User: What is the target, and where does the binder sit on it?

Advisor: It is 2-C-methyl-D-erythritol 2,4-cyclodiphosphate synthase, a bacterial enzyme that helps make isoprenoid precursors. The site spans one face of a helix, the loops at its ends and a neighbouring strand.

User: Here is the target sequence: MIRIGQGIDIHPFDDSRPLILAGVRISDRGGLGGHSDADAVLHALTDALLGAAGAGDIGQYFPSSDARWKNAESSRFVAEARRVVEEMSAEISNIDITILAEKPKLAPFREAMQAKIATMLDLPAGHVNVKATTTDHLGFIGRGEGICAMVVVLIEIGGESERSPVEGVL

The starting design is a helical minibinder of 67 residues: QDLFDYDGYLFYDQEAQEIMADLSYDFYKAWLEENGIDEDDFDDEDLREFREALAAAIADEYDRRHR

Modelled complex:
Amino acid sequence: MIRIGQGIDIHPFDDSRPLILAGVRISDRGGLGGHSDADAVLHALTDALLGAAGAGDIGQYFPSSDARWKNAESSRFVAEARRVVEEMSAEISNIDITILAEKPKLAPFREAMQAKIATMLDLPAGHVNVKATTTDHLGFIGRGEGICAMVVVLIEIGGESERSPVEGVL
Amino acid sequence: QDLFDYDGYLFYDQEAQEIMADLSYDFYKAWLEENGIDEDDFDDEDLREFREALAAAIADEYDRRHR
Repeated sequence: MIRIGQGIDIHPFDDSRPLILAGVRISDRGGLGGHSDADAVLHALTDALLGAAGAGDIGQYFPSSDARWKNAESSRFVAEARRVVEEMSAEISNIDITILAEKPKLAPFREAMQAKIATMLDLPAGHVNVKATTTDHLGFIGRGEGICAMVVVLIEIGGESERSPVEGVL
Repeated sequence: QDLFDYDGYLFYDQEAQEIMADLSYDFYKAWLEENGIDEDDFDDEDLREFREALAAAIADEYDRRHR
């Protein structure tokens, strides 16, 4: 059974923090404000995985009011969402990521982001795709007020996929 | 050299992927400064050259760790 999940996350800039996207340091300053290390990509990925599982959203698992998550690495949220997906006997098929940002340029880091997420989820790097675009100076993204990340995941619920044709029928 | 070729072992190796993630920012800053490139003027040819230089740097660091 195939399931789809989607996450969308938006963070304002906070010049006092490093910019971390997909677990990759992009800049020493000009980062994002908010919950945890404010990795908008990993937050959106967490939501996408939970959404595919029908298990709610990041706010239900990691409330912003909880001091335990202040400055926490967002990879911890991804790890929990992965555990939820695995409890369903589901496997992650592929991940498609869109980042809306006026600045900085993200093209130099695209492959590093893909590799980092693939490593977190034990996927081939080719199963993770990262795209970045501006909004042509339109709206709050184009005014340089923050960054938006959008993630779509596909999971497959096989349950008993461990039964190999070799083991069962050959 | 295409660092991100799926046939290359560096792309599938977890340690090589970690080196790529950790090294890429510091290498990018140094590369821009060394080549006199303004980040706002960074174009597709610059990206291609940067990726080739980064691939060589990752390979060198990987080999250093595995001596």

How is each step judged?

Advisor: Substitutions are made in the binder and compared with the parent, the best design so far. All structures and binding changes here are computed predictions, not measurements.

User: Step 1 is Ser24→Leu + Lys29→Asn + Glu39→Trp + Phe50→Leu. Lys29 forms a salt bridge with target Asp28, and Phe50 rests on target Pro108. Ser24 grazes target Val24, Phe109 and Ala112, and Glu39 skims target Pro104 and Lys105. What happens?

Advisor: Computed binding goes down, so the starting design stays. The variant cannot be placed reliably. Losing the salt bridge or crowding position 24 might contribute, but no substitution can be singled out.

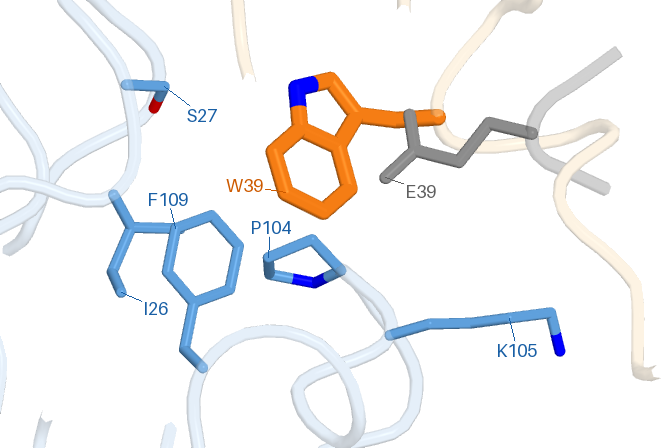
Glu39→Trp near target Pro104, Lys105 and Phe109, with the old side chain gray, the new one orange and target residues blue. These views use one predicted model apiece and draw its polar contacts as dashes; the discussion ignores those that don't recur across predictions.

User: Step 2 is Gln17→Met + Leu23→Met + Tyr25→Phe, all in the second helix. Gln17 touches target Ala115 and hydrogen-bonds to target Thr119. Tyr25 covers target Arg25 through Asp28 and Phe109, hydrogen-bonding to that aspartate. Leu23 has no steady contact.

Advisor: This variant is superior by the score and becomes the parent. Met17 lies against target Ala115 and Ala125, Phe25 still covers target Arg25 through Asp28 without the hydrogen bonds, and Met23 stays unengaged. Binder Glu18 now meets target Thr119. Nonpolar side chains may suit these surfaces, though the credit belongs to the set.

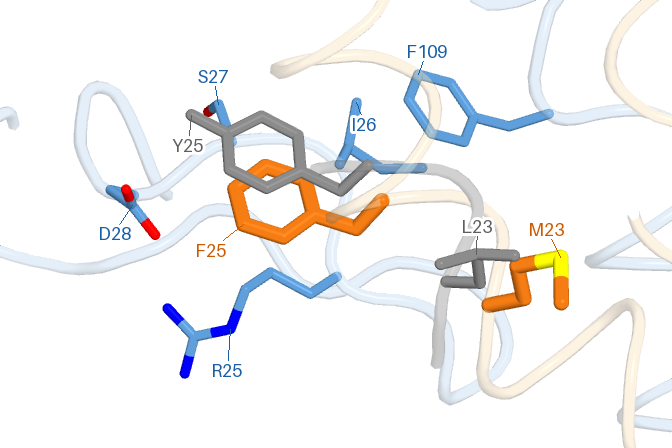
Tyr25→Phe + Leu23→Met, with target Arg25 through Asp28 and Phe109.

User: What about step 3, Gln14→Thr? The glutamine leans on target Thr119.

Advisor: It is predicted to be tolerated, with no real gain, and the parent is kept. The shorter threonine only brushes target Thr119, and binder Ser24 loses its packing against target Phe109. The glutamine's contact probably contributes little.

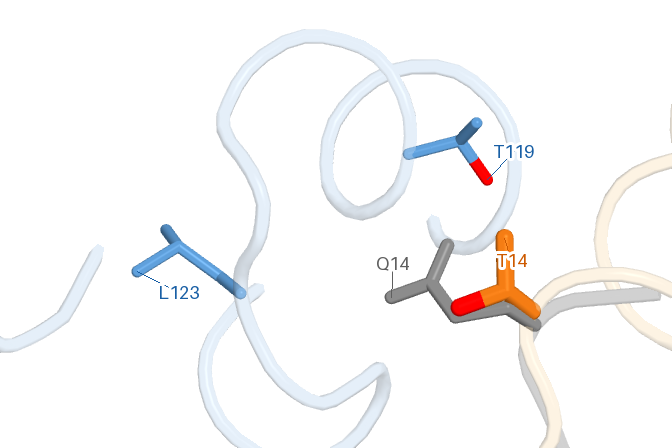
Gln14→Thr beside target Thr119 and Leu123.

User: Step 4 is Glu39→Pro + Ile58→Val. Glu39, in a loop, just reaches target Pro104, while Ile58, in the third helix, has no lasting target contact.

Advisor: Computed binding goes up, and both are carried forward. Pro39 grazes target Lys105, while binder Ser24 and Leu47 lose packing against target Phe109 and Pro108, respectively. These contacts do not explain the gain, although proline may usefully stiffen the loop.

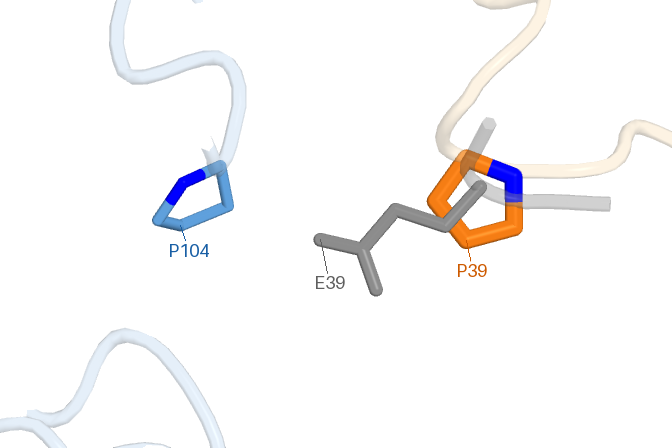
Glu39→Pro beside target Pro104.

User: Step 5 is Asp7→Ile + Gln14→Ser + Met20→Tyr + Phe27→Val. Gln14 touches target Thr119, and Met20 lies on target Glu111 and Ala112. The other two lack steady contacts.

Advisor: The combination is predicted to be advantageous and becomes the parent. Tyr20 keeps methionine's partners, Ser14 scarcely reaches target Thr119, and Ile7 and Val27 make no consistent contact. Binder Ala21 gains packing against target Ala112, and binder Asp22 forms a salt bridge with target Lys116. The second helix may sit better, but which substitution helps is unresolved.

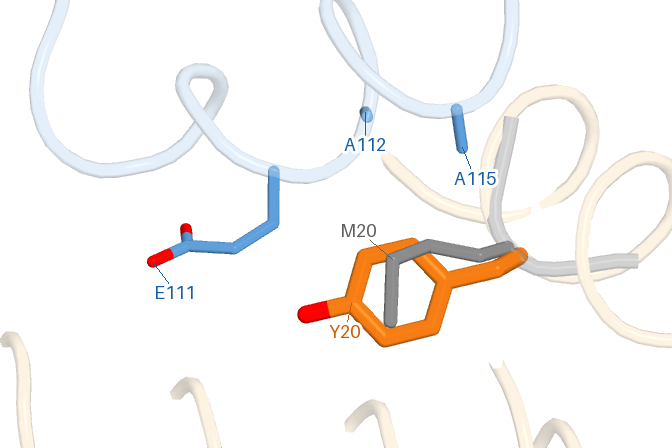
Met20→Tyr with target Glu111, Ala112 and Ala115.

User: Step 6 is Ser14→Gln + Tyr20→Arg + Tyr28→Met + Asp41→Gln. Tyr20 covers target Glu111 and Ala112, and Tyr28 covers target Pro108 and Phe109. Ser14 and Asp41 lightly touch target Thr119 and Lys105, respectively.

Advisor: Computed binding goes down sharply, and the parent stands. No dependable binding geometry emerges. Removing two aromatic rings from the interface is a plausible cause, since flexible arginine and methionine lack their broad packing faces.

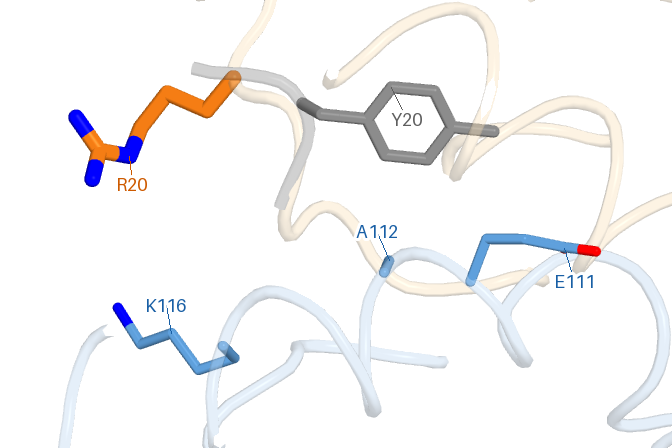
Tyr20→Arg, laid onto the parent's pose, with target Glu111, Ala112 and Lys116.

User: Step 7 is Ala59→Leu, at a third-helix position with no steady target contact. Does it matter?

Advisor: The two designs are about level by the score, so alanine stays. Leucine does not engage the target either, which probably leaves its extra hydrophobic surface with nothing to add.

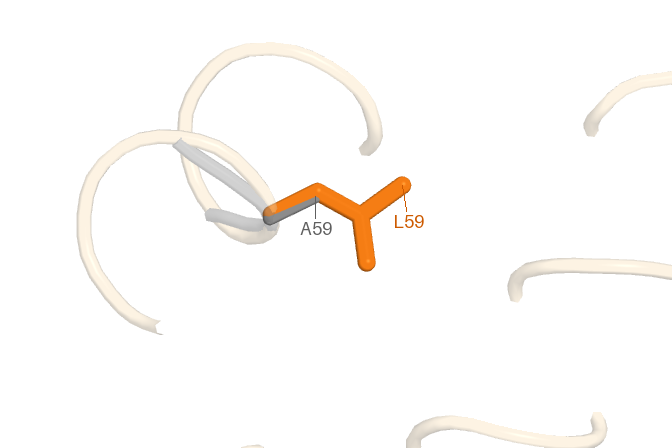
Ala59→Leu, with no target residue close enough to draw.

User: Step 8 is Met17→Lys + Ala21→Val + Phe25→His. Met17 now touches target Ala115, Thr119 and Ala125, Ala21 meets target Ala112 and Lys116, and Phe25 spans target Arg25 through Asp28 and Phe109.

Advisor: This set is predicted to be severely damaging and is dropped. Its placement on the target is uncertain. A charge on a largely nonpolar patch, branching in a close fit and a more polar ring could each be responsible.

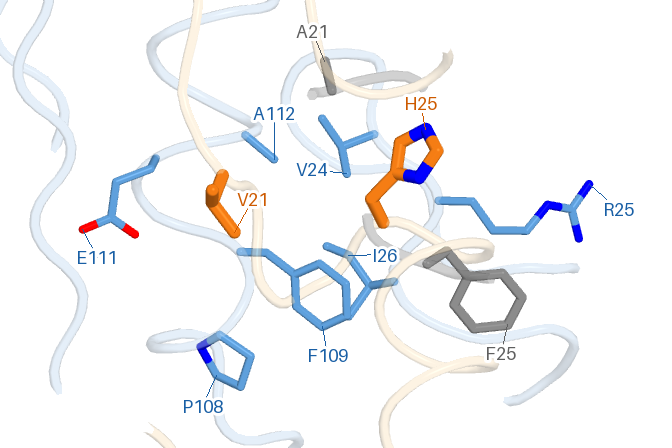
Phe25→His + Ala21→Val, laid onto the parent's pose, with target residues including Arg25, Ile26, Phe109 and Ala112.

User: Step 9 is Phe4→Glu, in the first helix. Phe4 touches target Glu111 in the starting design but has no stable contact in the parent.

Advisor: Computed binding goes up, making this the parent. Glu4 sits near target Glu111, where like charges should repel, so that contact does not explain the result. Binder Met17 gains packing against target Ala118, which may point to an indirect benefit.

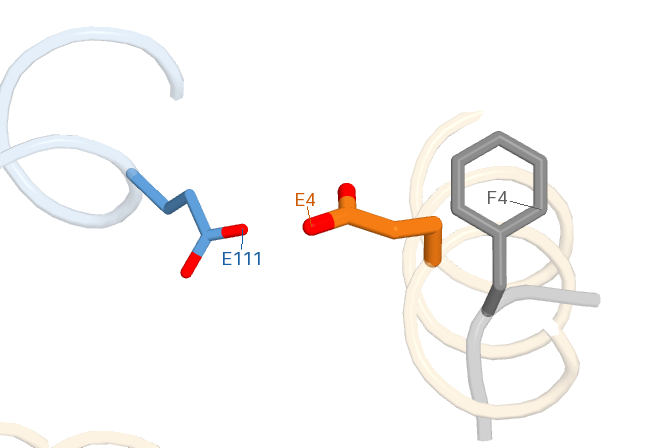
Phe4→Glu near target Glu111.

User: How does step 10, Asp22→Gln, fare? The aspartate, in the second helix, pairs with target Lys116.

Advisor: It is inferior by the score, and Asp22 is retained. Gln22 finds no steady partner. Binder Met17 loses target Ala118, binder Phe42 trades its backbone hydrogen bond to target Lys105 for packing, and binder Leu47 gains target Pro108. The likeliest cost is the salt bridge, which a neutral amide cannot form.

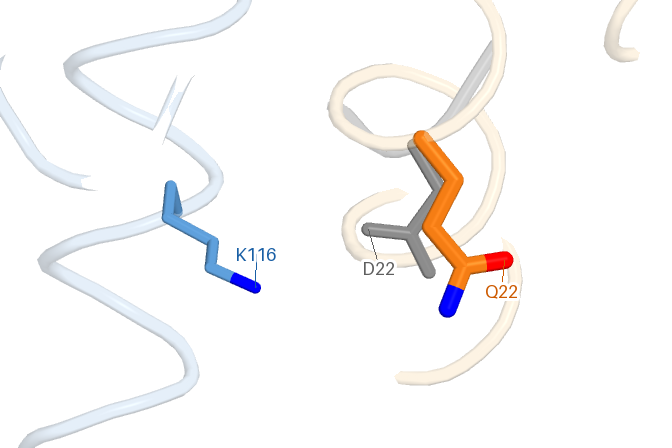
Asp22→Gln beside target Lys116.

User: Step 11 is Tyr12→Gly + Ser24→Ala + Ile37→Val + Arg48→Tyr. Only Ser24 consistently touches the target in this parent, at Phe109.

Advisor: These substitutions are predicted to be advantageous, and all enter the parent. Ala24 keeps the contact with target Phe109, and the others remain unengaged. A methyl group may suit that ring better than serine's hydroxyl, but effects within the binder could matter as much.

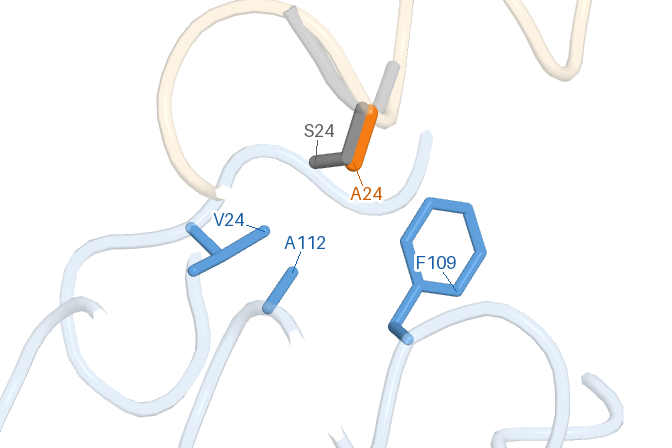
Ser24→Ala with target Val24, Phe109 and Ala112.

User: Step 12 is Phe11→His. This first-helix ring rests against target Glu111, Ala115 and Ala125.

Advisor: Computed binding goes down steeply, so Phe11 stays. His11 keeps only target Ala125, and target Glu111 also loses its packing with binder Ile7 and its hydrogen bond with binder Tyr20. The larger, nonpolar phenyl ring seems both to cover this patch and to hold its neighbours in place.

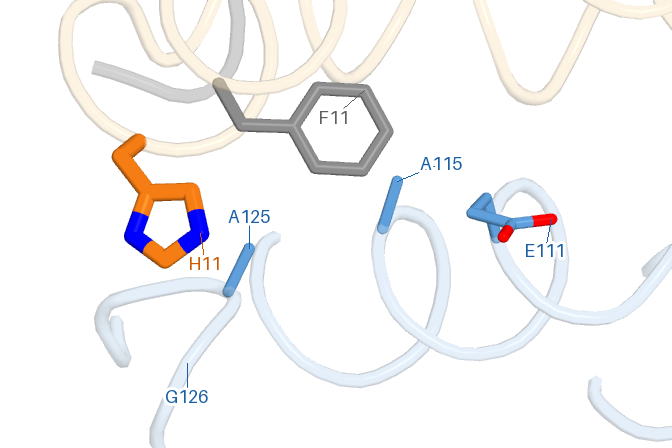
Phe11→His with target Glu111, Ala115, Ala125 and Gly126.

User: Step 13 is Ile7→Val + Phe11→Tyr + Met17→Gln + Arg51→Tyr. Ile7 and Phe11 touch target Glu111, and Arg51 forms a salt bridge with it. Phe11 and Met17 share target Ala115 and Ala125, with Met17 also reaching target Thr119.

Advisor: The variant is far inferior by the score and is set aside. Val7 and Tyr11 lose steady contact, and Gln17 retains only target Ala115. Tyr51 lies against target Pro108 and Glu111 and hydrogen-bonds to the backbone of target Ala107, while binder Leu47 gains target Pro108. Those additions apparently cannot repay the lost nonpolar packing and salt bridge.

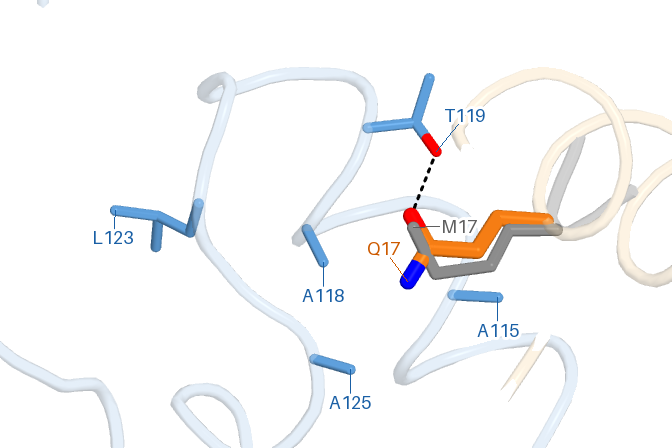
Met17→Gln with target Ala115, Ala118, Thr119, Leu123 and Ala125.

User: Step 14 is Met17→Asp alone, at that same patch of target Ala115, Thr119 and Ala125.

Advisor: It is predicted to be highly damaging, and the parent is unchanged. Asp17 reaches only target Ala115, while binder Ile7 and Phe11 lose target Glu111. Aspartate is probably too short to span the patch, and its charge is costly to shield from water there.

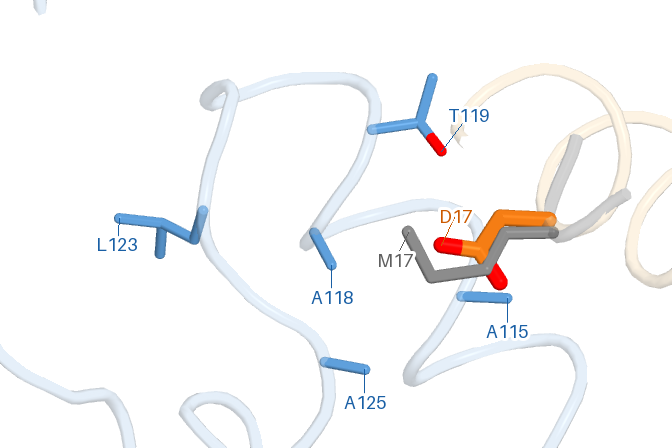
Met17→Asp facing target Ala115, Thr119 and Ala125.

User: Step 15 is Phe11→Ile + Phe25→Asn. Phe11 contacts target Glu111, Ala115 and Ala125, and Phe25 lies across target Arg25 through Asp28 and Phe109.

Advisor: Computed binding goes down a long way, so both rings stay. Ile11 merely brushes target Ala125, and Asn25 holds only target Arg25. Binder Ile7's packing and binder Tyr20's hydrogen bond with target Glu111 also disappear. Both replacements seem too small to cover their patches, though their effects are not separated.

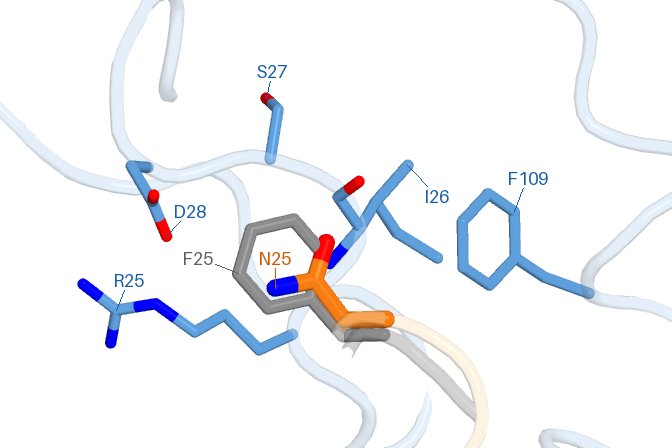
Phe25→Asn with target Arg25 through Asp28 and Phe109.

User: Step 16 is Lys29→Ala + Arg51→Glu. The old residues form salt bridges with target Asp28 and Glu111, respectively.

Advisor: By the score, the pair is inferior, and it is not kept. Both bridges vanish, and Glu51 puts a negative charge near target Glu111, which also loses binder Ile7's packing and binder Tyr20's hydrogen bond. Lost attraction may matter more than added repulsion, since binder Glu4 is accepted near the same glutamate.

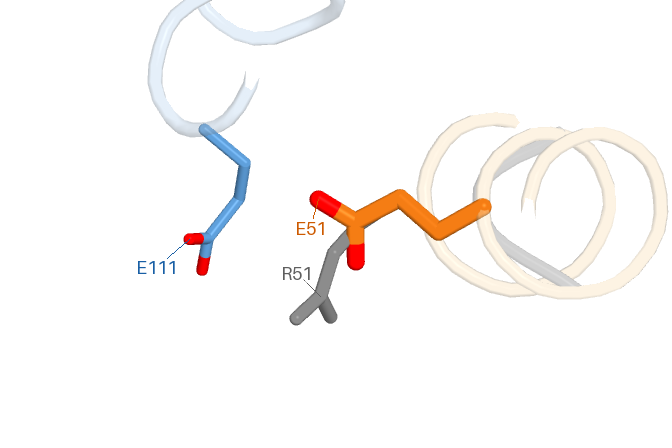
Arg51→Glu beside target Glu111.

User: Step 17 is Met17→Ile + Phe42→Asp. Met17 spans target Ala115, Thr119 and Ala125. Phe42, in the loop, rests on target Pro108 and makes a backbone hydrogen bond to target Lys105.

Advisor: Together they are predicted to be strongly damaging, and the parent remains. Ile17 touches target Ala115 and Lys116 instead, and Asp42 keeps the hydrogen bond but loses the proline contact. Target Lys116 switches its salt bridge from binder Asp22 to binder Glu18, and binder Pro39 gains a backbone hydrogen bond to target Lys105. Target Glu111 again loses binder Ile7 and the bond with binder Tyr20. Isoleucine's shorter reach, the missing ring or both may account for the fall.

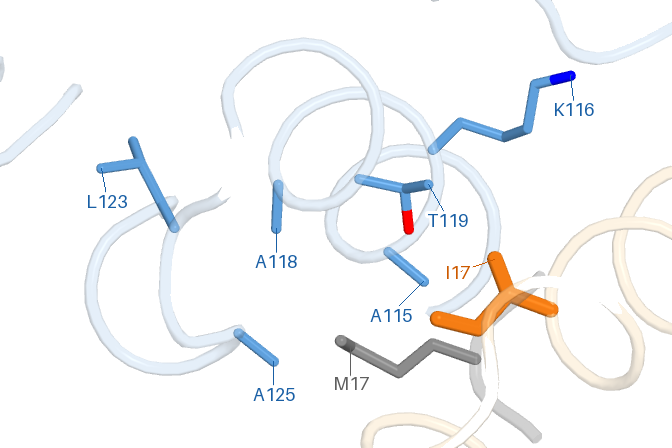
Met17→Ile with target Ala115, Lys116, Thr119 and Ala125.

User: Which design comes out best overall?

Advisor: The parent from step 11, which also carries the substitutions of steps 2, 4, 5 and 9. Its computed binding is far above that of the start, and its interface is confidently predicted.

Its sequence is: QDLEDYIGYLFGDSEAMEIYADMAFDVYKAWLEENGVDPDDFDDEDLYEFREALAAAVADEYDRRHR

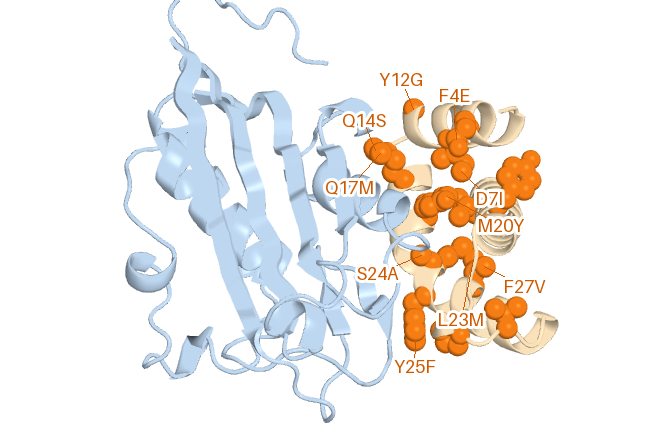
The whole final complex, with the target pale blue, the binder pale orange and side chains that differ from the start as orange spheres.

User: What does this target want from a binder?

Advisor: The predictions favor nonpolar cover over target Ala115 and Ala125, supplied by a phenyl ring at binder position 11 and a long, unbranched methionine at 17. Single substitutions support the importance of both. They also favor aromatic binder residues elsewhere: Phe25 across target Arg25 through Asp28, Tyr20 on target Glu111 and Ala112, and Tyr28, Phe42 and Phe50 around target Pro108, with small alanines at binder positions 21 and 24. That evidence comes from combined substitutions and is less certain.

Around this packing, the predictions favor complementary charges, most clearly binder Asp22 with target Lys116, and jointly binder Lys29 and Arg51 with target Asp28 and Glu111. They argue against removing those salt bridges, stripping rings from the interface, or placing smaller or more polar side chains at binder positions 11, 17 and 25.